Side-chain swaps in an antibody against a methylthiotransferase domain

The target is the MTTase N-terminal domain of tRNA-2-methylthio-N(6)-dimethylallyladenosine synthase from Desulforamulus reducens: KLYLIQSFGCQMNERDAESLAGMLEDLGYCPTSAQEEADIILLNTCCVRETAESKVFGLLGRLRKLKVAKPDLILGVCGCMSQQEDAAKRIRRSFPFVDLIFGTHNIHELPRMIHQVQE

The starting antibody Fv, with its heavy and light chains each numbered sequentially, is: VH: QVQLVQSGAEVKKPGASVKVSCKASGYTFTDYEINWVRQAPGQGLEWMGWIDPWDGDTDYAQKVQGRVTMTADTSTSTAYMDLRSLRSDDTAVYYCARRYYSDMSEYLDVWGQGTTVTVSS VL: DIVMTQTPLSLSVTPGQPASISCKSSQSLFYYNGKNALYWYLQKPGQPPQLLIYEASNRFSGVPDRFSGSGSGTDFTLKISRVEAEDVGIYYCMQDLVTPYTFGQGTKVEIK

Predicted structure:
Amino acid sequence: KLYLIQSFGCQMNERDAESLAGMLEDLGYCPTSAQEEADIILLNTCCVRETAESKVFGLLGRLRKLKVAKPDLILGVCGCMSQQEDAAKRIRRSFPFVDLIFGTHNIHELPRMIHQVQE
Amino acid sequence: QVQLVQSGAEVKKPGASVKVSCKASGYTFTDYEINWVRQAPGQGLEWMGWIDPWDGDTDYAQKVQGRVTMTADTSTSTAYMDLRSLRSDDTAVYYCARRYYSDMSEYLDVWGQGTTVTVSS
Amino acid sequence: DIVMTQTPLSLSVTPGQPASISCKSSQSLFYYNGKNALYWYLQKPGQPPQLLIYEASNRFSGVPDRFSGSGSGTDFTLKISRVEAEDVGIYYCMQDLVTPYTFGQGTKVEIK
């Protein structure tokens, strides 16, 4: 099983990305740099202005096509953008194929959330 | 004003290469993909691929896979389409177009003026 | 690849009369949120394509309300309620559900 974490925005996301990677590796996932190979993709966001939001939305639009081709792919959006209630609601409404939406406070719940999605 | 301005017309022989440029202005270049679409004389539109200037990611139509390279230079806000091993049936007008995204919609909203590439022996 | 089929391929219209163009896709263009990945473009003579309708039924900014799009799944229609001289050109439907994005053959609209 393969994972991909793509971090956006400020350098402050690096520590969160390392924590996410560690949890995924503890679950038996290995890293990949290719989206089409991944069994889980996490977009790790920073609360960087409108430019960062547009990029996240664009990537989600592209990943919808991959999710159609690979229905078992787990897609997640995390980090401080998804901690904001307004942003999380917009993602849920416009990108219902996203399996996981969680904030910086909930990073350590990732293993449980993956298990729930797989049920 | 969002604008895409393309390089001028090219005449090439079979087997050569062509590199068409597409300079973006009026928006943050790395926010949106650039798509390339061509149109042979008297024919319809054929999508060739896209490039994401943010990370350089690309997706190419199978028909041109292996002969095309799309790149982006963020310092000049310019996308490039390099088509190699040209054939006579590559004669076409080549367009670049911006793919706009929001949480509500996505579409190709702004197109360049087109670049005519003629491949003749 | 998703095949997009337009009918008619040519349409000659008396000014002020309605016109209707059909686009059929080889598979459903329906995707999340009830949207259809179907677009309409007009290419006027000597110009690049311009977006008219996105997601089957939404008029793009600045497009006159005489243009309307409808349909879902595999069957889509562009209507022009009253054709004007400036509407002359070739109309294309396009899908962006999956790559490669594909266009219909085009419908040439002329004034008779």

All structures and outcomes here are computed predictions, untested by experiment.

The first mutant carries light N33D, at a CDR-L1 asparagine resting on target Pro96. Predicted affinity is lower, and the starting design remains the parent. The model cannot place this mutant reliably, so no contacts explain the loss.

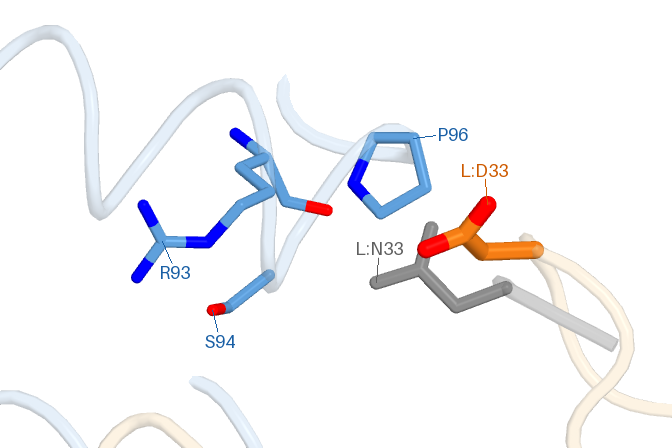
Light N33D near target Arg93, Ser94 and Pro96, with the old side chain gray, the new one orange and target residues blue. Only one of the repeated predictions is pictured each time, with dashes for its possible hydrogen bonds; the text follows the consensus of the predictions, so the two can differ.

The next mutant pairs heavy D57E with heavy R99Q. Asp57 in CDR-H2 grazes target Arg62, while Arg99 in CDR-H3 lies near target Arg64 and Lys65. The modelled interaction gets much stronger, and this becomes the parent. Heavy Glu57 packs against Arg62, despite nearby target Glu36, and heavy Gln99 hydrogen-bonds to Lys65. Relief of repulsion between positive charges is a plausible reason, though neither swap is tested alone.

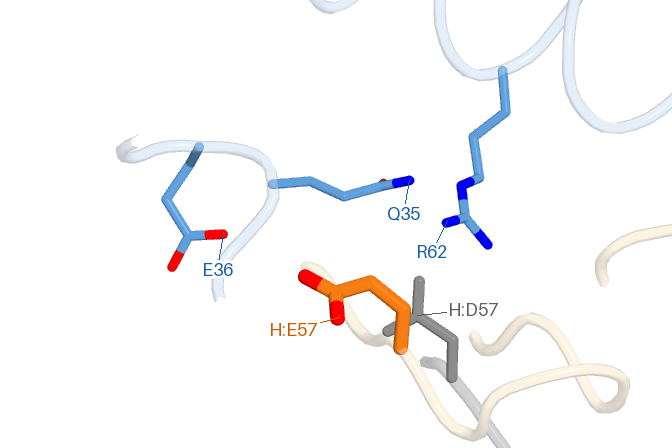
Heavy D57E beside target Gln35, Glu36 and Arg62.

Heavy D31Q, heavy E57W and light Y32F come together. Heavy Asp31 touches target Ser54 and Lys55, heavy Glu57 meets target Arg62, and light Tyr32 lies against target Arg64, Pro96 and Phe97. The set is predicted to be very damaging. No dependable complex emerges, but removing two acids near a basic surface may contribute.

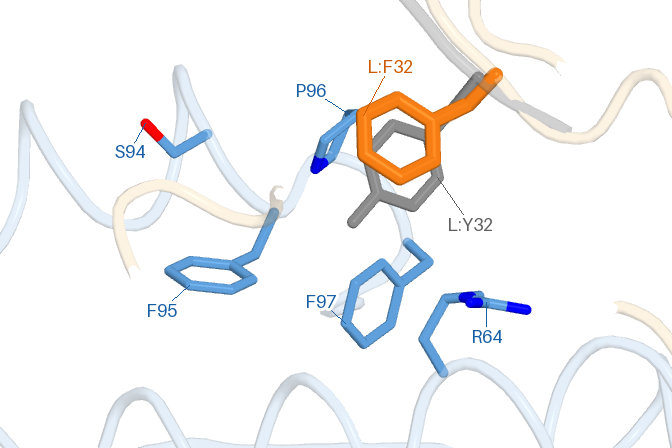
Light Y32F, laid onto the parent's pose, with target Arg64, Ser94, Phe95, Pro96 and Phe97.

Another mutant combines heavy T30Q with light V98A and Y101S in CDR-L3. The Thr30 backbone hydrogen-bonds to target Lys55, Val98 touches target Val68 and Ala69, and Tyr101 hydrogen-bonds to target Lys65. By the model, it is less likely to bind. Heavy Gln30 only brushes Lys55, and both smaller light residues lose steady contact, probably because they cannot reach the helix.

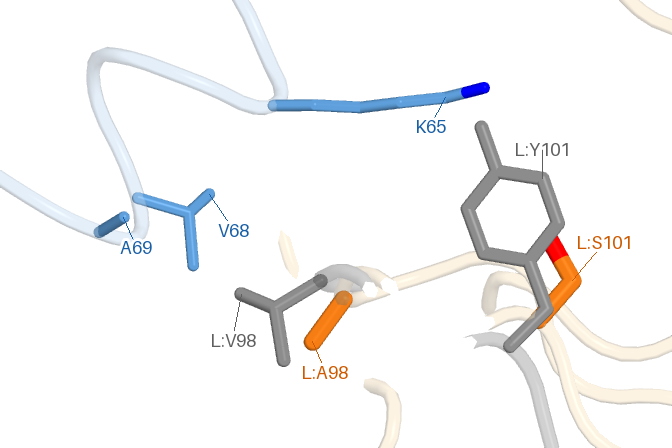
Light V98A and Y101S opposite target Lys65, Val68 and Ala69.

Heavy W54L, heavy D55W and light D96W follow. Trp54 covers target Gln6, Phe8, Lys55 and Leu59; Asp55 forms a salt bridge with target Arg62, and Asp96 with target Arg64 and Lys65. Predicted affinity is far lower. The binding geometry becomes uncertain, perhaps because a broad aromatic surface and two complementary charges go at once.

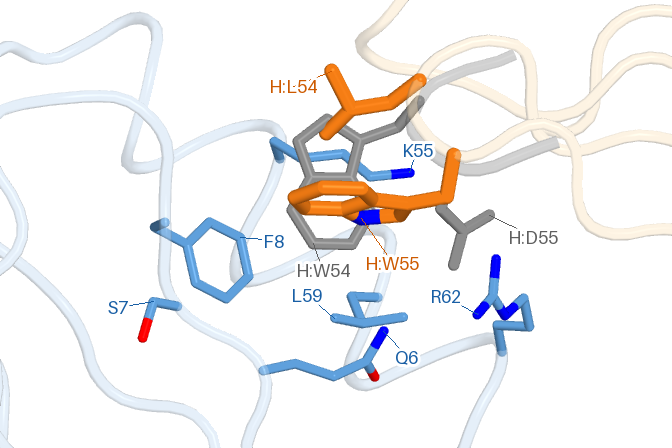
Heavy W54L and D55W, laid onto the parent's pose, near target Gln6, Phe8, Lys55, Leu59 and Arg62.

Heavy E33D is then paired with light N33D. Heavy Glu33 leans on target Arg62; light Asn33 touches target Pro96 and hydrogen-bonds to the backbone of target Arg93. The modelled interaction gets much weaker. Light Asp33 loses steady contact, and heavy Asp33 gains a salt bridge to Arg62 while heavy Asp55 loses its own. The new bridge may merely displace an existing one.

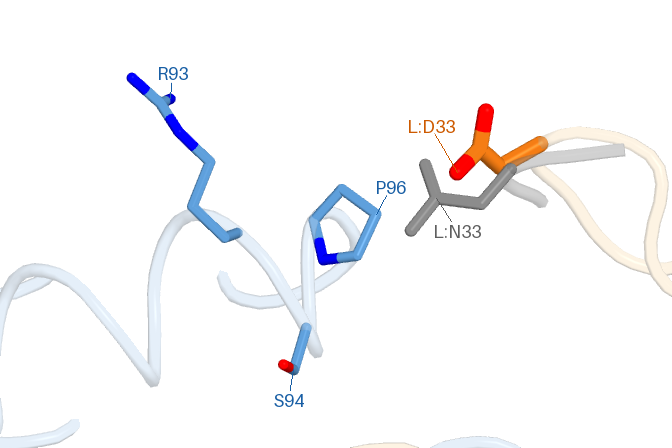
Light N33D beside target Arg93, Ser94 and Pro96.

Heavy D103E lengthens a CDR-H3 acid that touches target Phe57, Ser94 and Phe95 and pairs with target Arg90. The swap is predicted to be tolerated, with no clear change, and the parent stays. Glu103 keeps the salt bridge and hydrogen-bonds to Ser94, suggesting that either acid fits.

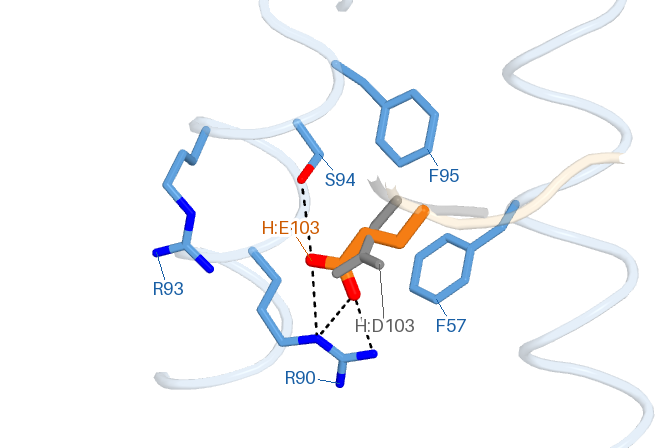
Heavy D103E among target Phe57, Arg90, Ser94 and Phe95.

Heavy D55E comes with light Y31W and Y32V. Asp55 pairs with target Arg62, both tyrosines touch target Arg64, and Tyr32 also covers target Pro96 and Phe97. This mutant is far less likely to bind, by the model. Heavy Glu55 trades its salt bridge for a hydrogen bond to target Gln6. Light Trp31 reaches Arg64 and Phe97, but light Val32 scarcely meets Pro96. Lost charge pairing and packing probably both matter.

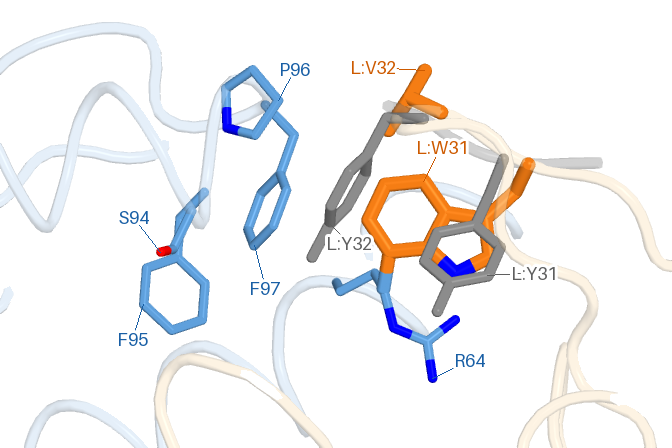
Light Y31W and Y32V near target Arg64, Pro96 and Phe97.

Heavy D55T, heavy D103Y and light N33T replace partners of target Arg62, Arg90 and Pro96, respectively. Together they are predicted to be severely damaging. The model settles on no trustworthy arrangement, so the removal of two salt-bridging acids is only a possible cause.

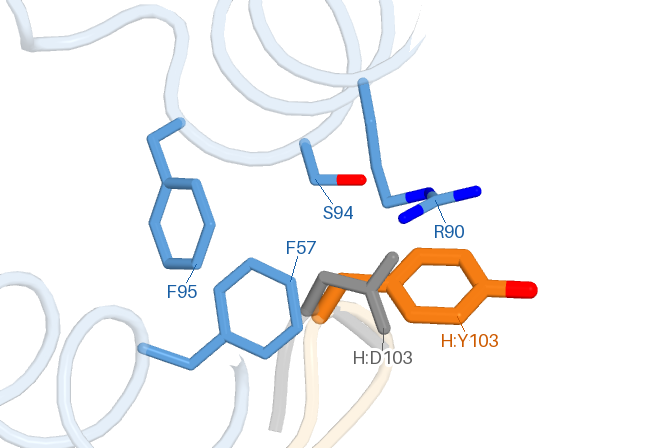
Heavy D103Y with target Phe57, Arg90, Ser94 and Phe95.

Light A37Y changes a CDR-L1 alanine with no lasting target contact. Predicted affinity is higher, and the mutant becomes the parent. Tyr37 packs against target Arg64 and hydrogen-bonds to it, although light Asp96 loses its salt bridge there. The ring seems to fill space that alanine leaves empty, bringing a hydroxyl within reach.

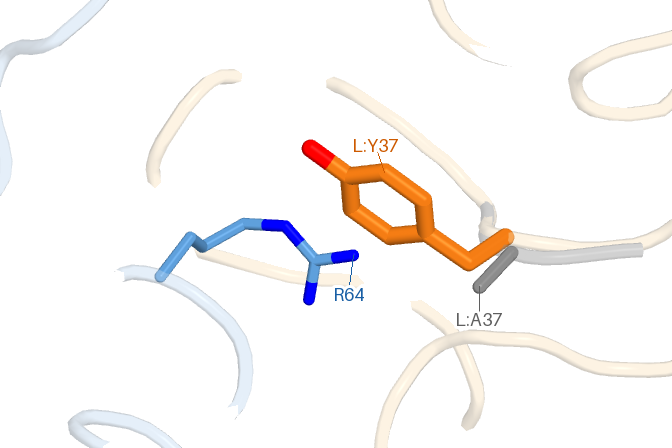
Light A37Y beside target Arg64.

Heavy E57K and S102Y alter a glutamate lying against target Arg62 and a serine skimming target Phe57 and Phe95. The modelled interaction is far weaker. Heavy Lys57 meets target Ser33 and Gln35 instead, heavy Tyr102 finds no steady partner, and heavy Gln99 loses its bond to target Lys65. A positive charge may be unwelcome beside Arg62, though the tyrosine could share the blame.

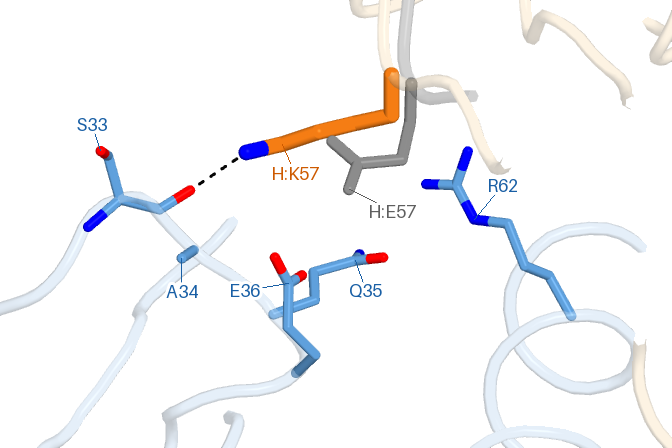
Heavy E57K near target Ser33, Gln35, Glu36 and Arg62.

Light N33W and L97W introduce two tryptophans. Asn33 touches target Pro96, while Leu97 touches target Val68 and makes a backbone hydrogen bond to target Arg64. Predicted affinity falls sharply. Both new residues keep those contacts, but heavy Gln99 and Tyr101 lose contacts with target Lys65, suggesting that the bulk disturbs the wider fit.

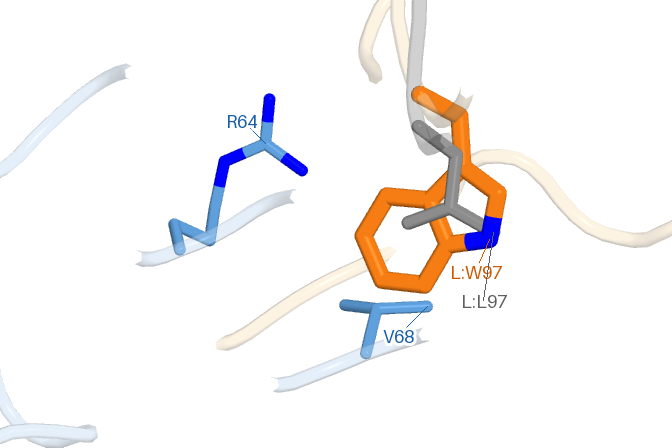
Light L97W with target Arg64 and Val68.

Heavy D103E returns alongside light Y32K and N33D. Heavy Asp103 pairs with target Arg90, light Tyr32 covers target Pro96 and Phe97, and light Asn33 touches Pro96. The combination is predicted to be advantageous and becomes the parent. Heavy Glu103 keeps its salt bridge and adds a hydrogen bond to target Ser94. Light Lys32 rests on Phe97, despite nearby target Lys67, and light Asp33 stays on Pro96. These contacts do not clearly explain the gain; given its earlier results, the effect of N33D probably depends on its neighbours.

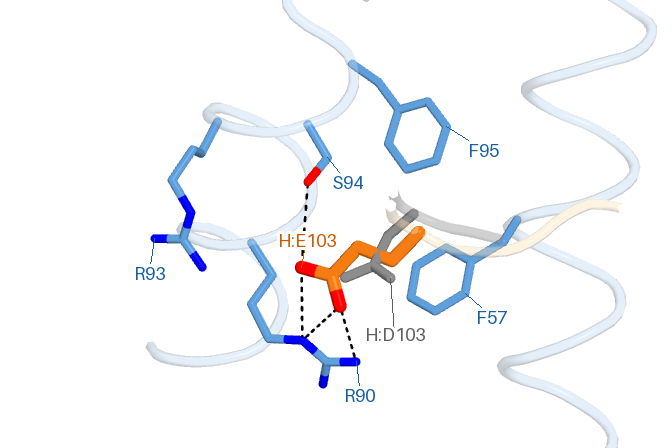
Heavy D103E beside target Phe57, Arg90 and Ser94.

Heavy D55F joins light D96I and Y101N. Asp55 pairs with target Arg62, while Asp96 and Tyr101 both engage target Lys65. The model finds this mutant less likely to bind. Heavy Phe55 packs against target Gln6 and Leu59, light Ile96 keeps only a backbone bond to target Arg64, and light Asn101 has no stable contact. The new packing apparently cannot repay the lost polar interactions.

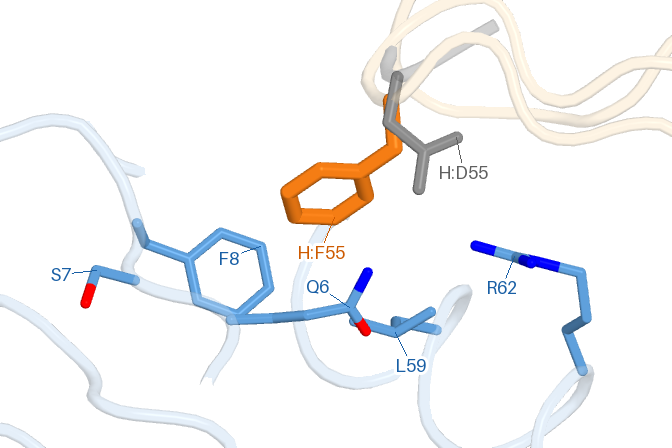
Heavy D55F near target Gln6, Phe8, Leu59 and Arg62.

The best design carries heavy D57E, R99Q and D103E with light Y32K, N33D and A37Y, and its predicted affinity is far higher than that of the start: VH: QVQLVQSGAEVKKPGASVKVSCKASGYTFTDYEINWVRQAPGQGLEWMGWIDPWDGETDYAQKVQGRVTMTADTSTSTAYMDLRSLRSDDTAVYYCARQYYSEMSEYLDVWGQGTTVTVSS VL: DIVMTQTPLSLSVTPGQPASISCKSSQSLFYKDGKNYLYWYLQKPGQPPQLLIYEASNRFSGVPDRFSGSGSGTDFTLKISRVEAEDVGIYYCMQDLVTPYTFGQGTKVEIK

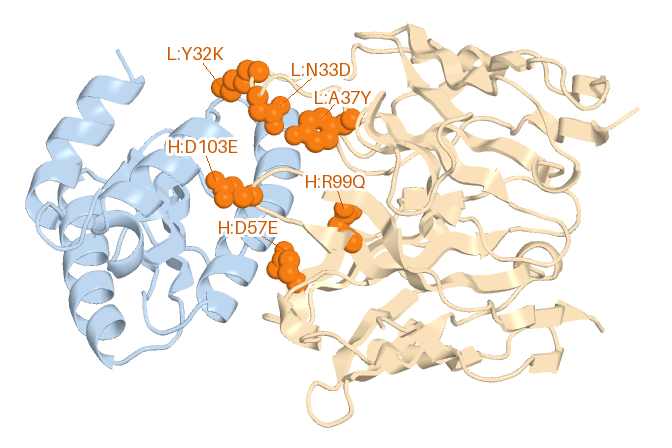
The final complex, with the target pale blue, the binder pale orange and side chains that differ from the start as orange spheres.

The predictions favor acids and hydrogen-bonding groups facing this target's basic residues. Heavy Asp52 and Asp55 pair with target Arg62, heavy Glu106 and light Asp96 with target Lys65, and either acid at heavy 103 with target Arg90. Neutral heavy Gln99 and light Tyr101 suit Lys65, and light Tyr37, the one swap shown to help alone, suits target Arg64. Hydrophobic packing completes the site, with heavy Trp54 on target Phe8 and Leu59, and light Tyr31, Leu97 and Val98 around target Val68.

Judging mostly from combined swaps, the predictions disfavor positive charge at heavy 57 or 99, replacing heavy Asp55, shrinking heavy Trp54 or light Tyr101, and placing tryptophans at both light 33 and 97.